# Mutating a minibinder against a Levilactobacillus transcriptional regulator

Target, a transcriptional regulator from Levilactobacillus (possibly a single domain): MITWRGGGNLRIGTFRYIEDILHDYPSTDRYIREREQQIAVPYWPADEVTTERSQGGGKHPQTRVAITIATDRYLRLLRENQAVIAETLAESDEDTQAIITALYFKRNSILTITGVAYQLHIGRSAASRKRTRFFNTVAKRLGFRC

Starting minibinder: SSEEEARKIFEKEVERLSSNGDWDVEPVNDPANKYEIYIFFFYNHMIFLILFGDRIYYFRARGEKQFRKSLKLLKEIDRESQ

Folding the sequences together gives this model.
């Protein structure tokens, strides 16, 4: 059964997920590079011991395979999230960009939507609608059903 | 035996998570078949479920920090198996 309630459309889980990836957005390029390096230089359990590396002796740990699979899946997620947020920001008006930046991109921000609205000289309801529109656009581009 | 008991518990948990409908499941194939590993994905959540002999490991990660911790734990499990 689809729950529809005017204007608000997003499920709580989807809203929290988008908040999580927005909080990570300033660091996402670094996280991507870290994951890319992990795939390019695979984990070897004995890399730092004097154990001689031998020709493919069948000692490939399943954990290396698991790490590679999880890392690849997470890297694809990071890339998709970064691209969608960047695109949506670029298409947004200045007030929306300022709202998202103040709420999510600044480290240790304690601002509320009300505080940001005050700083921008717009109504709280207008600021809230701009954030909701941004979240709805991001959700649609990520393939969430609203 | 304790290994048979661990395997039954493990298989029941794999079935429970796989039948949930929310999780995308990825079995980890290994020709040596030393571990049995399943990874379950739901957005930025991952569950690692691992059987090694009579031991079952279960850990859950959400987001970057917990993902890094999970990779470290996987490496630790491998060291313990030596």
């Amino acid at each position: 059964m689809i729950t529809w309630r005017g204007g608000g459309n997003l499920r709580i889980g989807t809203f929290r997920y988008i908040e999580d990836i927005l909080h990570d957005y300033p660091s996402t390029d670094r996280y991507i590079r870290e994951r890319e390096q992990q795939i390019a230089v695979p984990y070897w359990p004995a890399d730092e011991v004097t154990t001689e590396r031998s020709q493919g002796g069948g000692k490939h740990p399943q954990t290396r395979v698991a790490i590679t699979i999880a890392t690849d899946r997470y890297l694809r997620l990071l890339r998709e999230n970064q691209a969608v947020i960047a695109e949506t920001l670029a298409e947004s008006d200045e007030d929306t960009q300022a709202i998202i930046t103040a709420l999510y991109f600044k480290r240790n921000s304690i601002l509320t939507i009300t505080g940001v609205a005050y700083q921008l000289h717009i109504g709280r309801s207008a600021a809230s609608r701009k954030r909701t529109r941004f979240f709805n656009t991001v959700a649609k581009r990520l393939g969430f059903r609203c | 035996s304790s290994e048979e008991e661990a395997r039954k518990i493990f298989e029941k948990e794999v079935e429970r998570l796989s039948s949930n409908g929310d999780w995308d499941v990825e079995p980890v194939n290994d020709p040596a078949n030393k571990y049995e590993i399943y990874i379950f994905f739901f957005y930025n959540h991952m569950i690692f479920l691992i059987l090694f002999g009579d031991r079952i490991y279960y850990f859950r990660a959400r987001g970057e920090k917990q993902f890094r911790k999970s990779l470290k734990l996987l490496k630790e499990i491998d060291r313990e198996s030596q």

All structures and outcomes here are computed predictions, not measurements.

## Candidate 1: R62L+E64A+K75R

R62L+E64A+K75R was predicted to impair binding severely. Binder Arg62 and Glu64 had formed salt bridges with target Asp20 and Arg35, which leucine and alanine cannot make. The complex could not be modelled reliably, so that explanation was tentative. The starting design remained the reference.

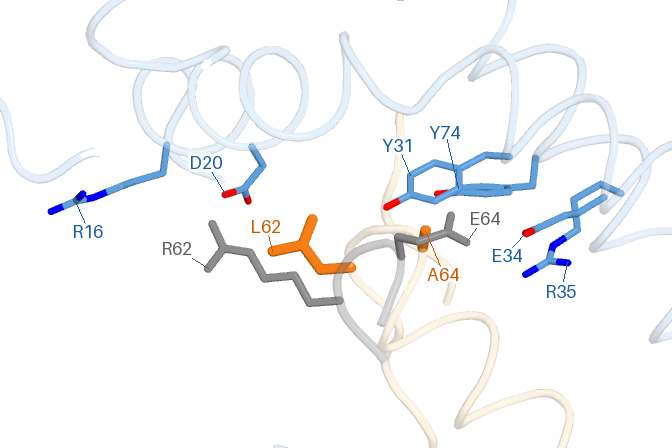
E64A and R62L near target Asp20, Arg35 and Tyr74, with old side chains gray, new ones orange and target residues blue. Dashes in these pictures mark polar contacts in a single prediction; a bond that most other predictions lack is treated as absent in the text.

## Candidate 2: D30M+Y35V+F41L

With D30M+Y35V+F41L, the modelled interface deteriorated. Binder Met30 added packing on target Val65, but Val35 lost the backbone hydrogen bond to target Gln62, and Leu41 no longer reached target Ala70. The binder also shifted, breaking its Asp24 salt bridge with target Arg73.

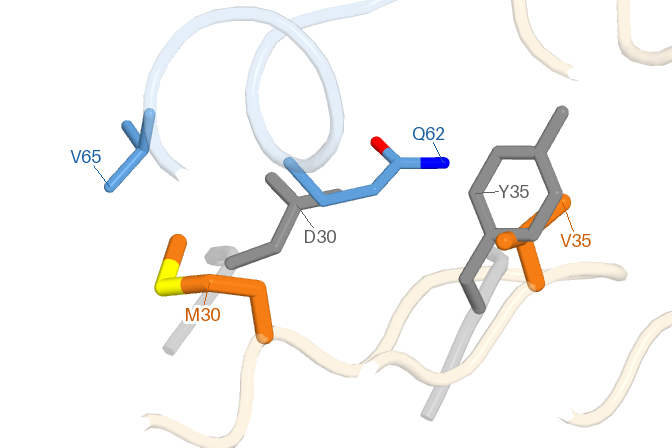
D30M and Y35V near target Gln62 and Val65, with the old binder laid onto the new pose.

## Candidate 3: Q82N

Q82N left predicted binding essentially unchanged. The binder's terminal residue went from grazing target Pro45 to grazing Lys59 and His60, suggesting that neither amide contributed much. The mutation was not kept.

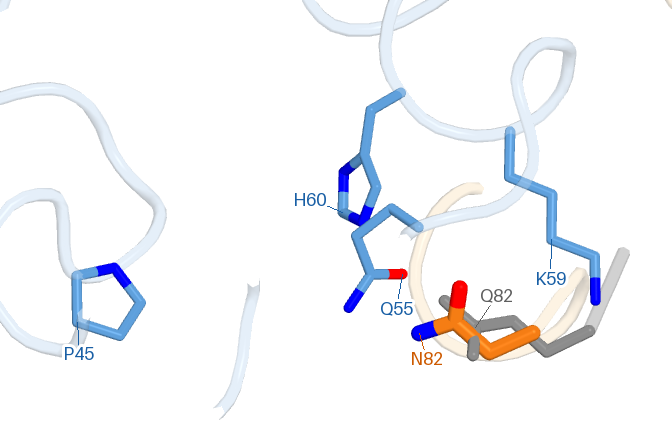
Q82N near target Pro45, Lys59 and His60.

## Candidate 4: N29Y+F48L+E64D

N29Y+F48L+E64D was predicted to bind far worse. Binder Asn29 had lacked a steady contact, Phe48 had rested on target Ala70, and Glu64 had paired with target Arg35. No dependable binding geometry emerged, leaving the responsible mutation unidentified.

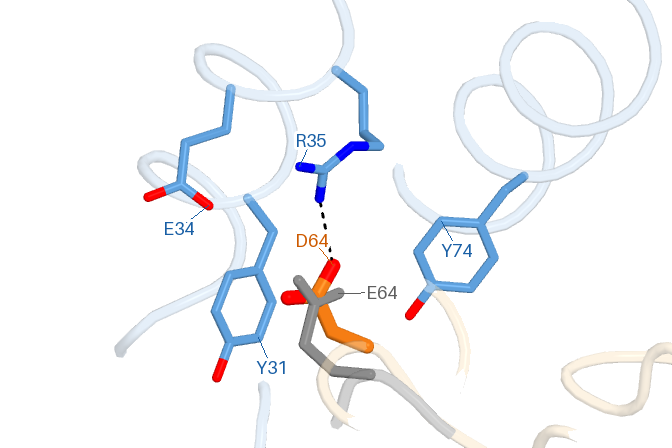
E64D near target Tyr31, Glu34, Arg35 and Tyr74.

## Candidate 5: F41Y

Predicted binding was sharply reduced by F41Y. On the binder's second strand, Phe41 had lain against target Ala70 and Arg73, whereas tyrosine retained only Arg73. The added hydroxyl found no partner on the target and probably suited this hydrophobic contact poorly.

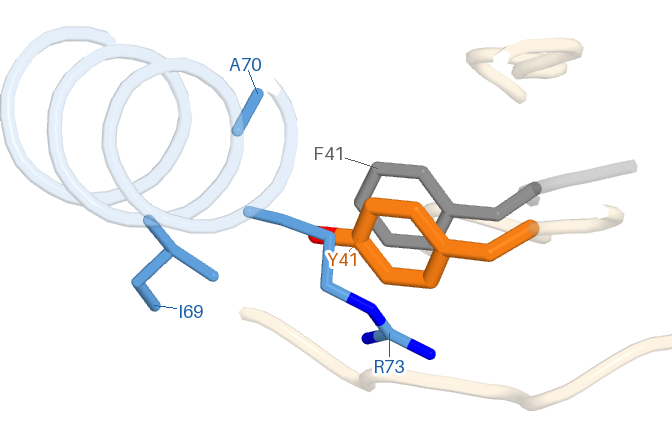
F41Y near target Ile69, Ala70 and Arg73.

## Candidate 6: F67Y

F67Y was predicted to impair binding. On the binder's second helix, tyrosine kept phenylalanine's packing on target Arg35, Ala70 and Tyr74 and added hydrogen bonding to Thr71. However, the binder moved and its Arg68 lost a salt bridge with target Glu34. Accommodating the hydroxyl apparently cost more than it returned.

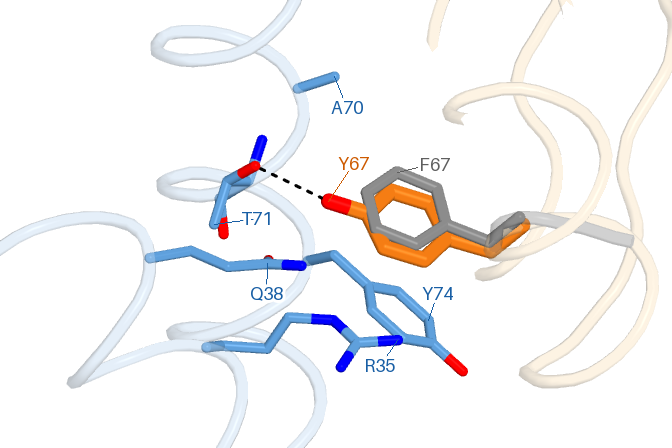
F67Y near target Arg35, Ala70, Thr71 and Tyr74.

## Candidate 7: G63R+F67Y+L71E

The modelled interface deteriorated greatly with G63R+F67Y+L71E. Binder Arg63 gained a salt bridge with target Asp24, Tyr67 again bonded to target Thr71, and Glu71 hydrogen-bonded to target Gln38. Yet Glu71 placed a charge against target Ile67, where leucine had been, and binder Phe41 lost target Ala70. These costs may have outweighed the new polar contacts.

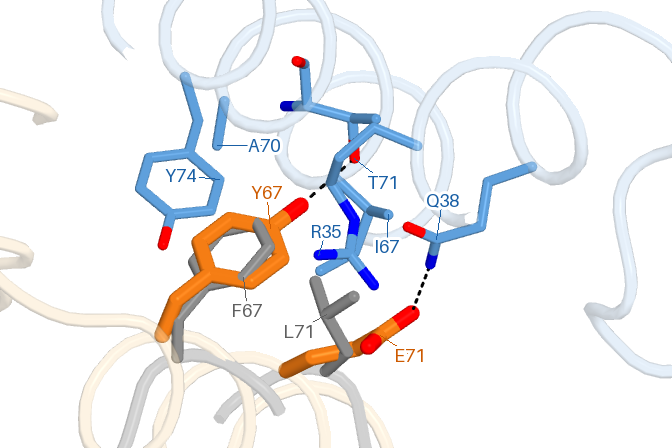
F67Y and L71E near target Gln38, Ile67, Thr71 and Tyr74.

## Candidate 8: F67D+L74Y

F67D+L74Y was predicted to bind much worse, and the binder could not be placed with confidence. Its Phe67 had covered target Ala70 and Tyr74, while its Leu74 had touched target Ile67. Burying a carboxylate or crowding in a larger ring could each have been responsible.

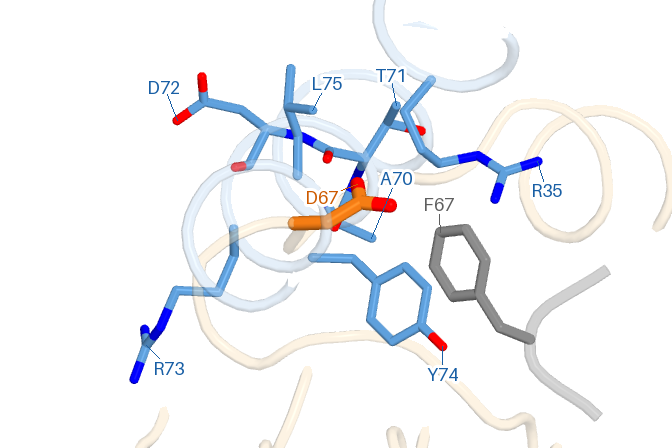
F67D near target Ala70, Thr71 and Tyr74, with the variant laid onto the earlier design's pose.

## Candidate 9: Y43L

Y43L was predicted to improve binding. In this binder loop, leucine packed against target Tyr17 and Phe144, just as tyrosine had. A smaller, wholly nonpolar side chain may have fitted these rings better, although the contacts alone did not explain the gain. This candidate became the reference.

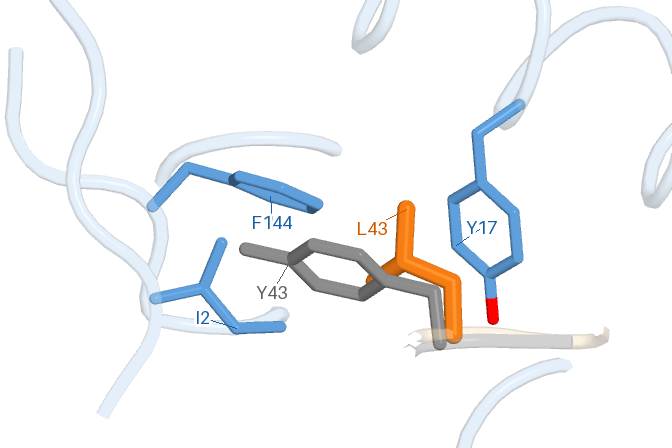
Y43L near target Tyr17 and Phe144.

## Candidate 10: R62K+E64D

With R62K+E64D, the modelled interface improved. Binder Lys62 and Asp64 preserved the salt bridges with target Asp20 and Arg35, and the shorter Asp64 added packing on target Tyr74. Both mutations were carried forward, their contributions unresolved. E64D had also appeared in candidate 4, so its effect evidently depended on the accompanying residues.

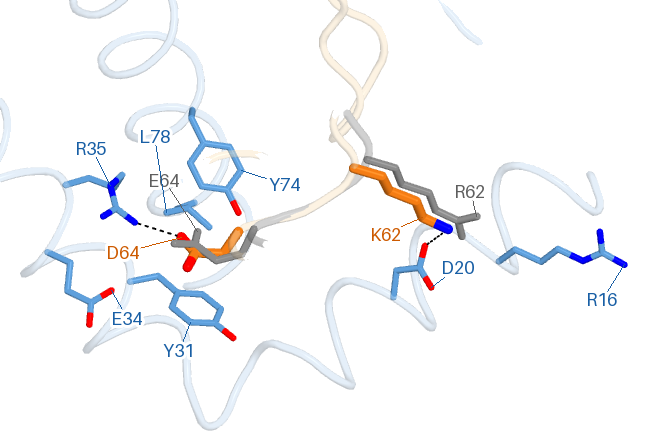
E64D and R62K near target Asp20, Arg35 and Tyr74.

## Candidate 11: Y35I

Predicted binding was about the same after Y35I. Isoleucine kept tyrosine's packing on target His60 and its backbone hydrogen bond to target Gln62, while also packing on Gln62. An aromatic ring seemed dispensable at this stage, but the reference retained Tyr35.

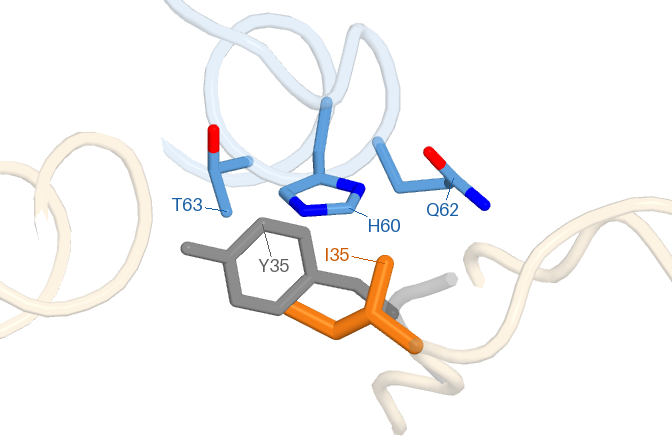
Y35I near target His60, Gln62 and Thr63.

## Candidate 12: N29G+D64H+F67L

N29G+D64H+F67L was predicted to bind better. Binder Asp64 had sat close to the like-charged target Glu34. Histidine gave up the salt bridge with target Arg35 but hydrogen-bonded to Glu34 and packed among Tyr31, Glu34, Arg35 and Tyr74, plausibly relieving repulsion. Binder Arg68 also regained its salt bridge with Glu34.

Binder Leu67 kept only target Tyr74 from phenylalanine's broader contacts, and Gly29, like asparagine, merely brushed target Gln62. All three mutations entered the reference.

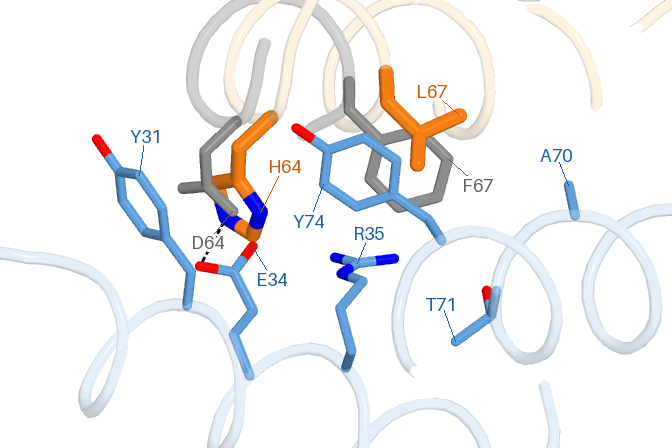
D64H and F67L near target Tyr31, Glu34, Arg35 and Tyr74.

## Candidate 13: G29N

The reversion G29N reduced predicted binding. Neither residue made much contact with target Gln62, but with asparagine, binder Tyr35 lost its hydrogen bond to target Thr63, and binder Asp78 lost those to target Tyr43 and the His60 backbone. Glycine therefore seemed to help indirectly, perhaps through loop conformation, and it stayed.

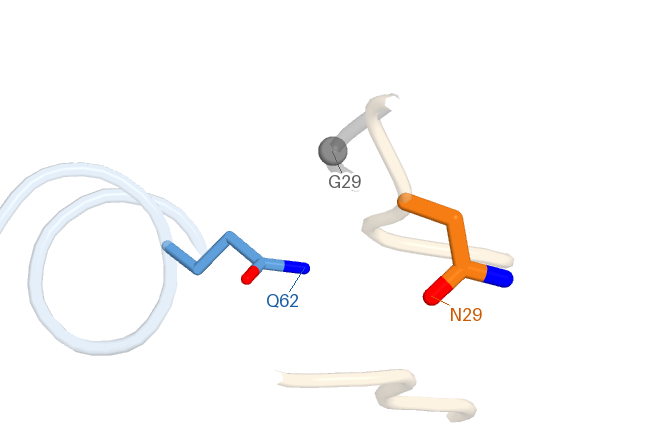
G29N near target Gln62.

## Candidate 14: F42R+H64Y+D78S

F42R+H64Y+D78S was predicted to impair binding heavily. Binder position 42 made no lasting target contact either way. Tyr64 still hydrogen-bonded to target Glu34 but stopped packing on Glu34 and Arg35. Ser78 lost aspartate's hydrogen bonds to target Tyr43, His60 and Thr63, a plausible part of the cost.

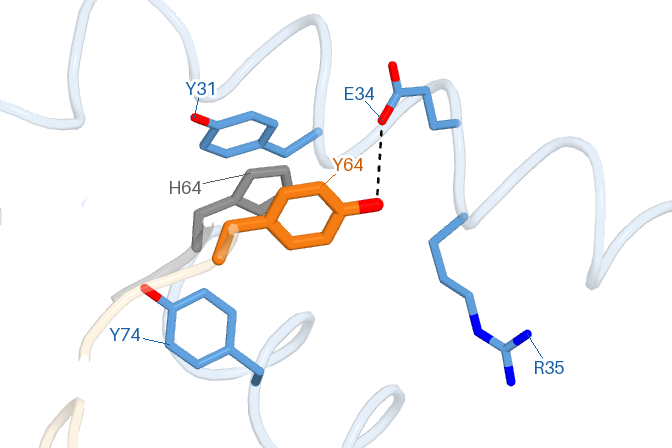
H64Y near target Tyr31, Glu34, Arg35 and Tyr74.

## Candidate 15: N44T+L71Q+K75R

Predicted binding was greatly reduced with N44T+L71Q+K75R. Binder Asn44 had touched target Tyr17, and Leu71 and Lys75 had both packed on target Ile67. Polar glutamine may have suited that surface poorly, but the model gave no trustworthy arrangement in which to examine the replacements.

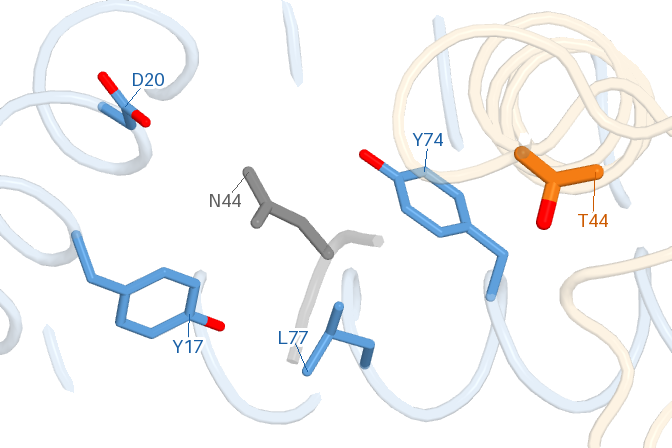
N44T near target Tyr17 and Asp20, with the variant laid onto the earlier design's pose.

## Candidate 16: G29H+Y35T+M46Y

G29H+Y35T+M46Y made the modelled interface deteriorate markedly. Binder Tyr46 hydrogen-bonded to the backbone of target Ala70 and Tyr74 but lost methionine's packing on Arg73. Thr35 scarcely reached target His60 and gave up tyrosine's bonds to Gln62 and Thr63. His29 displaced the favored glycine, so each mutation could have contributed.

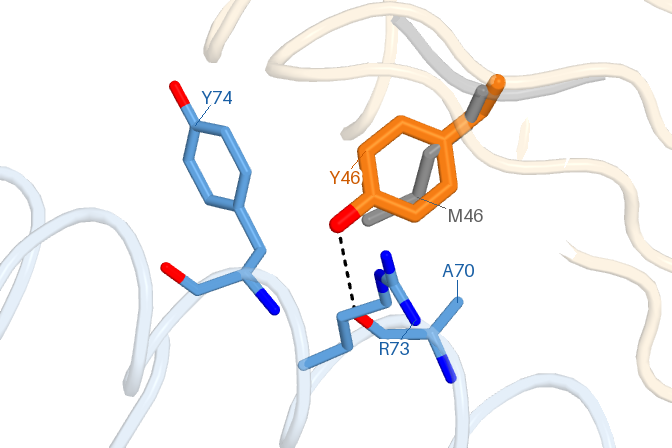
M46Y near target Ala70, Arg73 and Tyr74.

## Candidate 17: I37V+K65Q+D78Q

I37V+K65Q+D78Q was predicted to bind worse. The shorter binder Val37 only skimmed target Gln62 and Ala66, where isoleucine had packed, and position 65 remained peripheral. Like serine earlier, Gln78 lacked aspartate's hydrogen bonds to target Tyr43, His60 and Thr63, hinting that the carboxylate mattered.

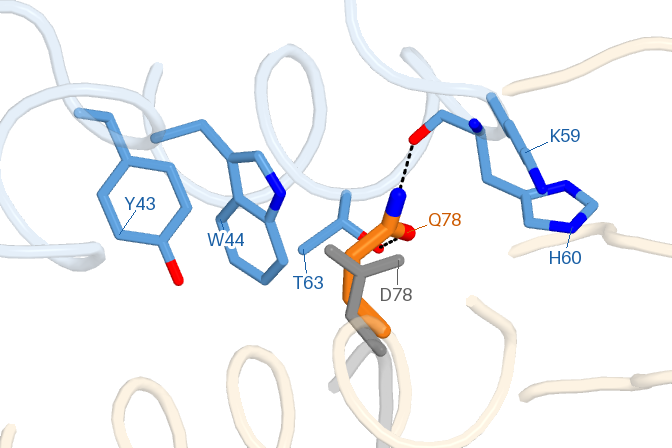
D78Q near target Tyr43, His60 and Thr63.

## Candidate 18: D22N+R68K+L71I

D22N+R68K+L71I produced no appreciable change in predicted binding. Binder Lys68 maintained the salt bridge with target Glu34, Ile71 maintained the packing on target Ile67, and Asn22 just grazed target Met1. Conserving charge and hydrophobicity apparently sufficed, and the reference stood.

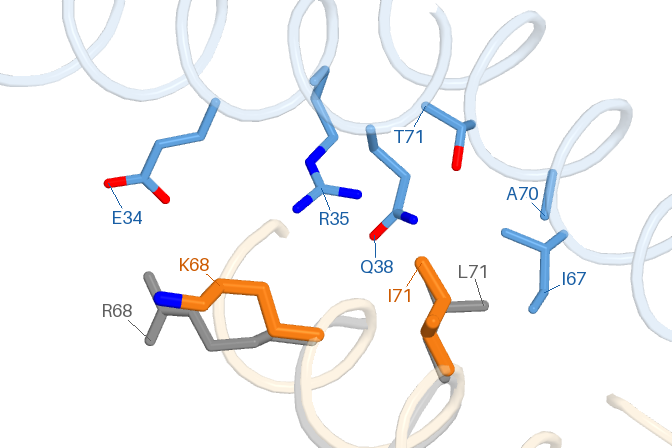
L71I and R68K near target Glu34 and Ile67.

## Candidate 19: D24G+Y35F+H64F

D24G+Y35F+H64F was predicted to bind far worse. Each mutation removed a polar contact: Gly24 lost the salt bridge with target Arg73, Phe35 the hydrogen bond to target Thr63, and Phe64 the one to target Glu34. The binder shifted, and its salt bridges with target Asp20 and Glu34 also broke, suggesting that these polar groups together helped position it.

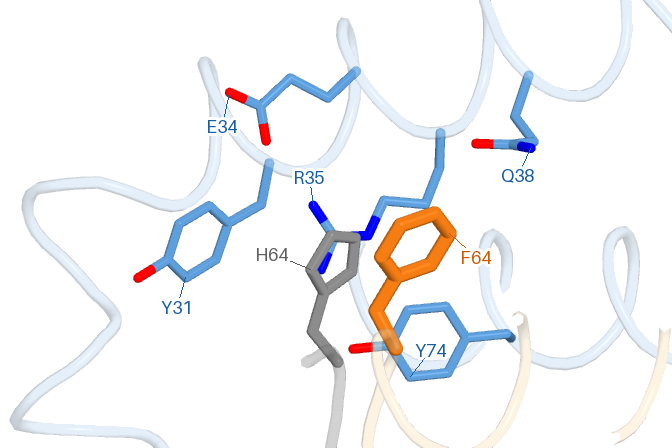
H64F near target Glu34, Arg35, Gln38 and Tyr74.

## The best design and what the target favors

Candidate 12 was the best overall, carrying N29G+Y43L+R62K+E64H+F67L relative to the start. Its interface was confidently modelled, and its predicted binding was greatly improved.

Final sequence: SSEEEARKIFEKEVERLSSNGDWDVEPVGDPANKYEIYIFFFLNHMIFLILFGDRIYYFRAKGHKQLRKSLKLLKEIDRESQ

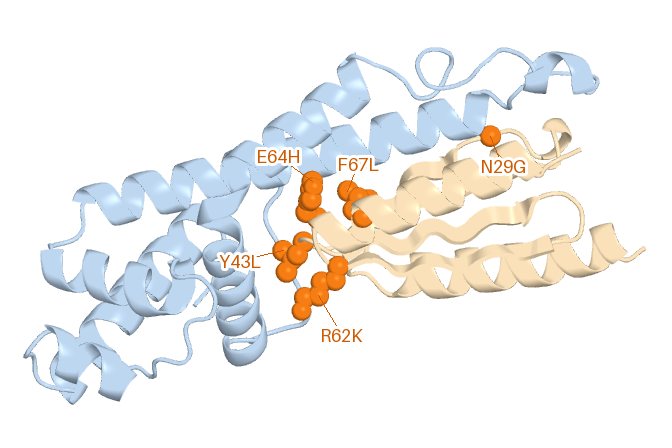
The final complex, with the target pale blue, the binder pale orange and side chains differing from the start as orange spheres.

The predictions favored a hydrophobic binder face against the target helix bearing Ala66, Ile67, Ile69, Ala70 and Tyr74. Binder Val28, Ile37, Ile39, Phe41, Met46 and Phe48 supplied it from the strands, with Leu67 and a leucine or isoleucine at 71 from the helix. Binder Leu43 suited target Tyr17 and Phe144, and glycine was preferred at loop position 29.

Around this core, the models favored matched polar partners: binder Asp24 for target Arg73, a positive residue at binder 62 for target Asp20, and another at binder 68 for target Glu34. Binder His64 combined packing with a hydrogen bond to Glu34. Binder Asp78 bonded to target Tyr43, His60 and Thr63, while a large side chain at binder 35 accompanied the backbone bond to target Gln62.

The clearest changes to avoid were tyrosine in place of phenylalanine at binder 41 or 67, and asparagine in place of Gly29. On weaker evidence from combined mutations, the predictions also disfavored polar residues at binder 71, a charge at 67, and removing the polar groups at 24, 62, 64 or 78.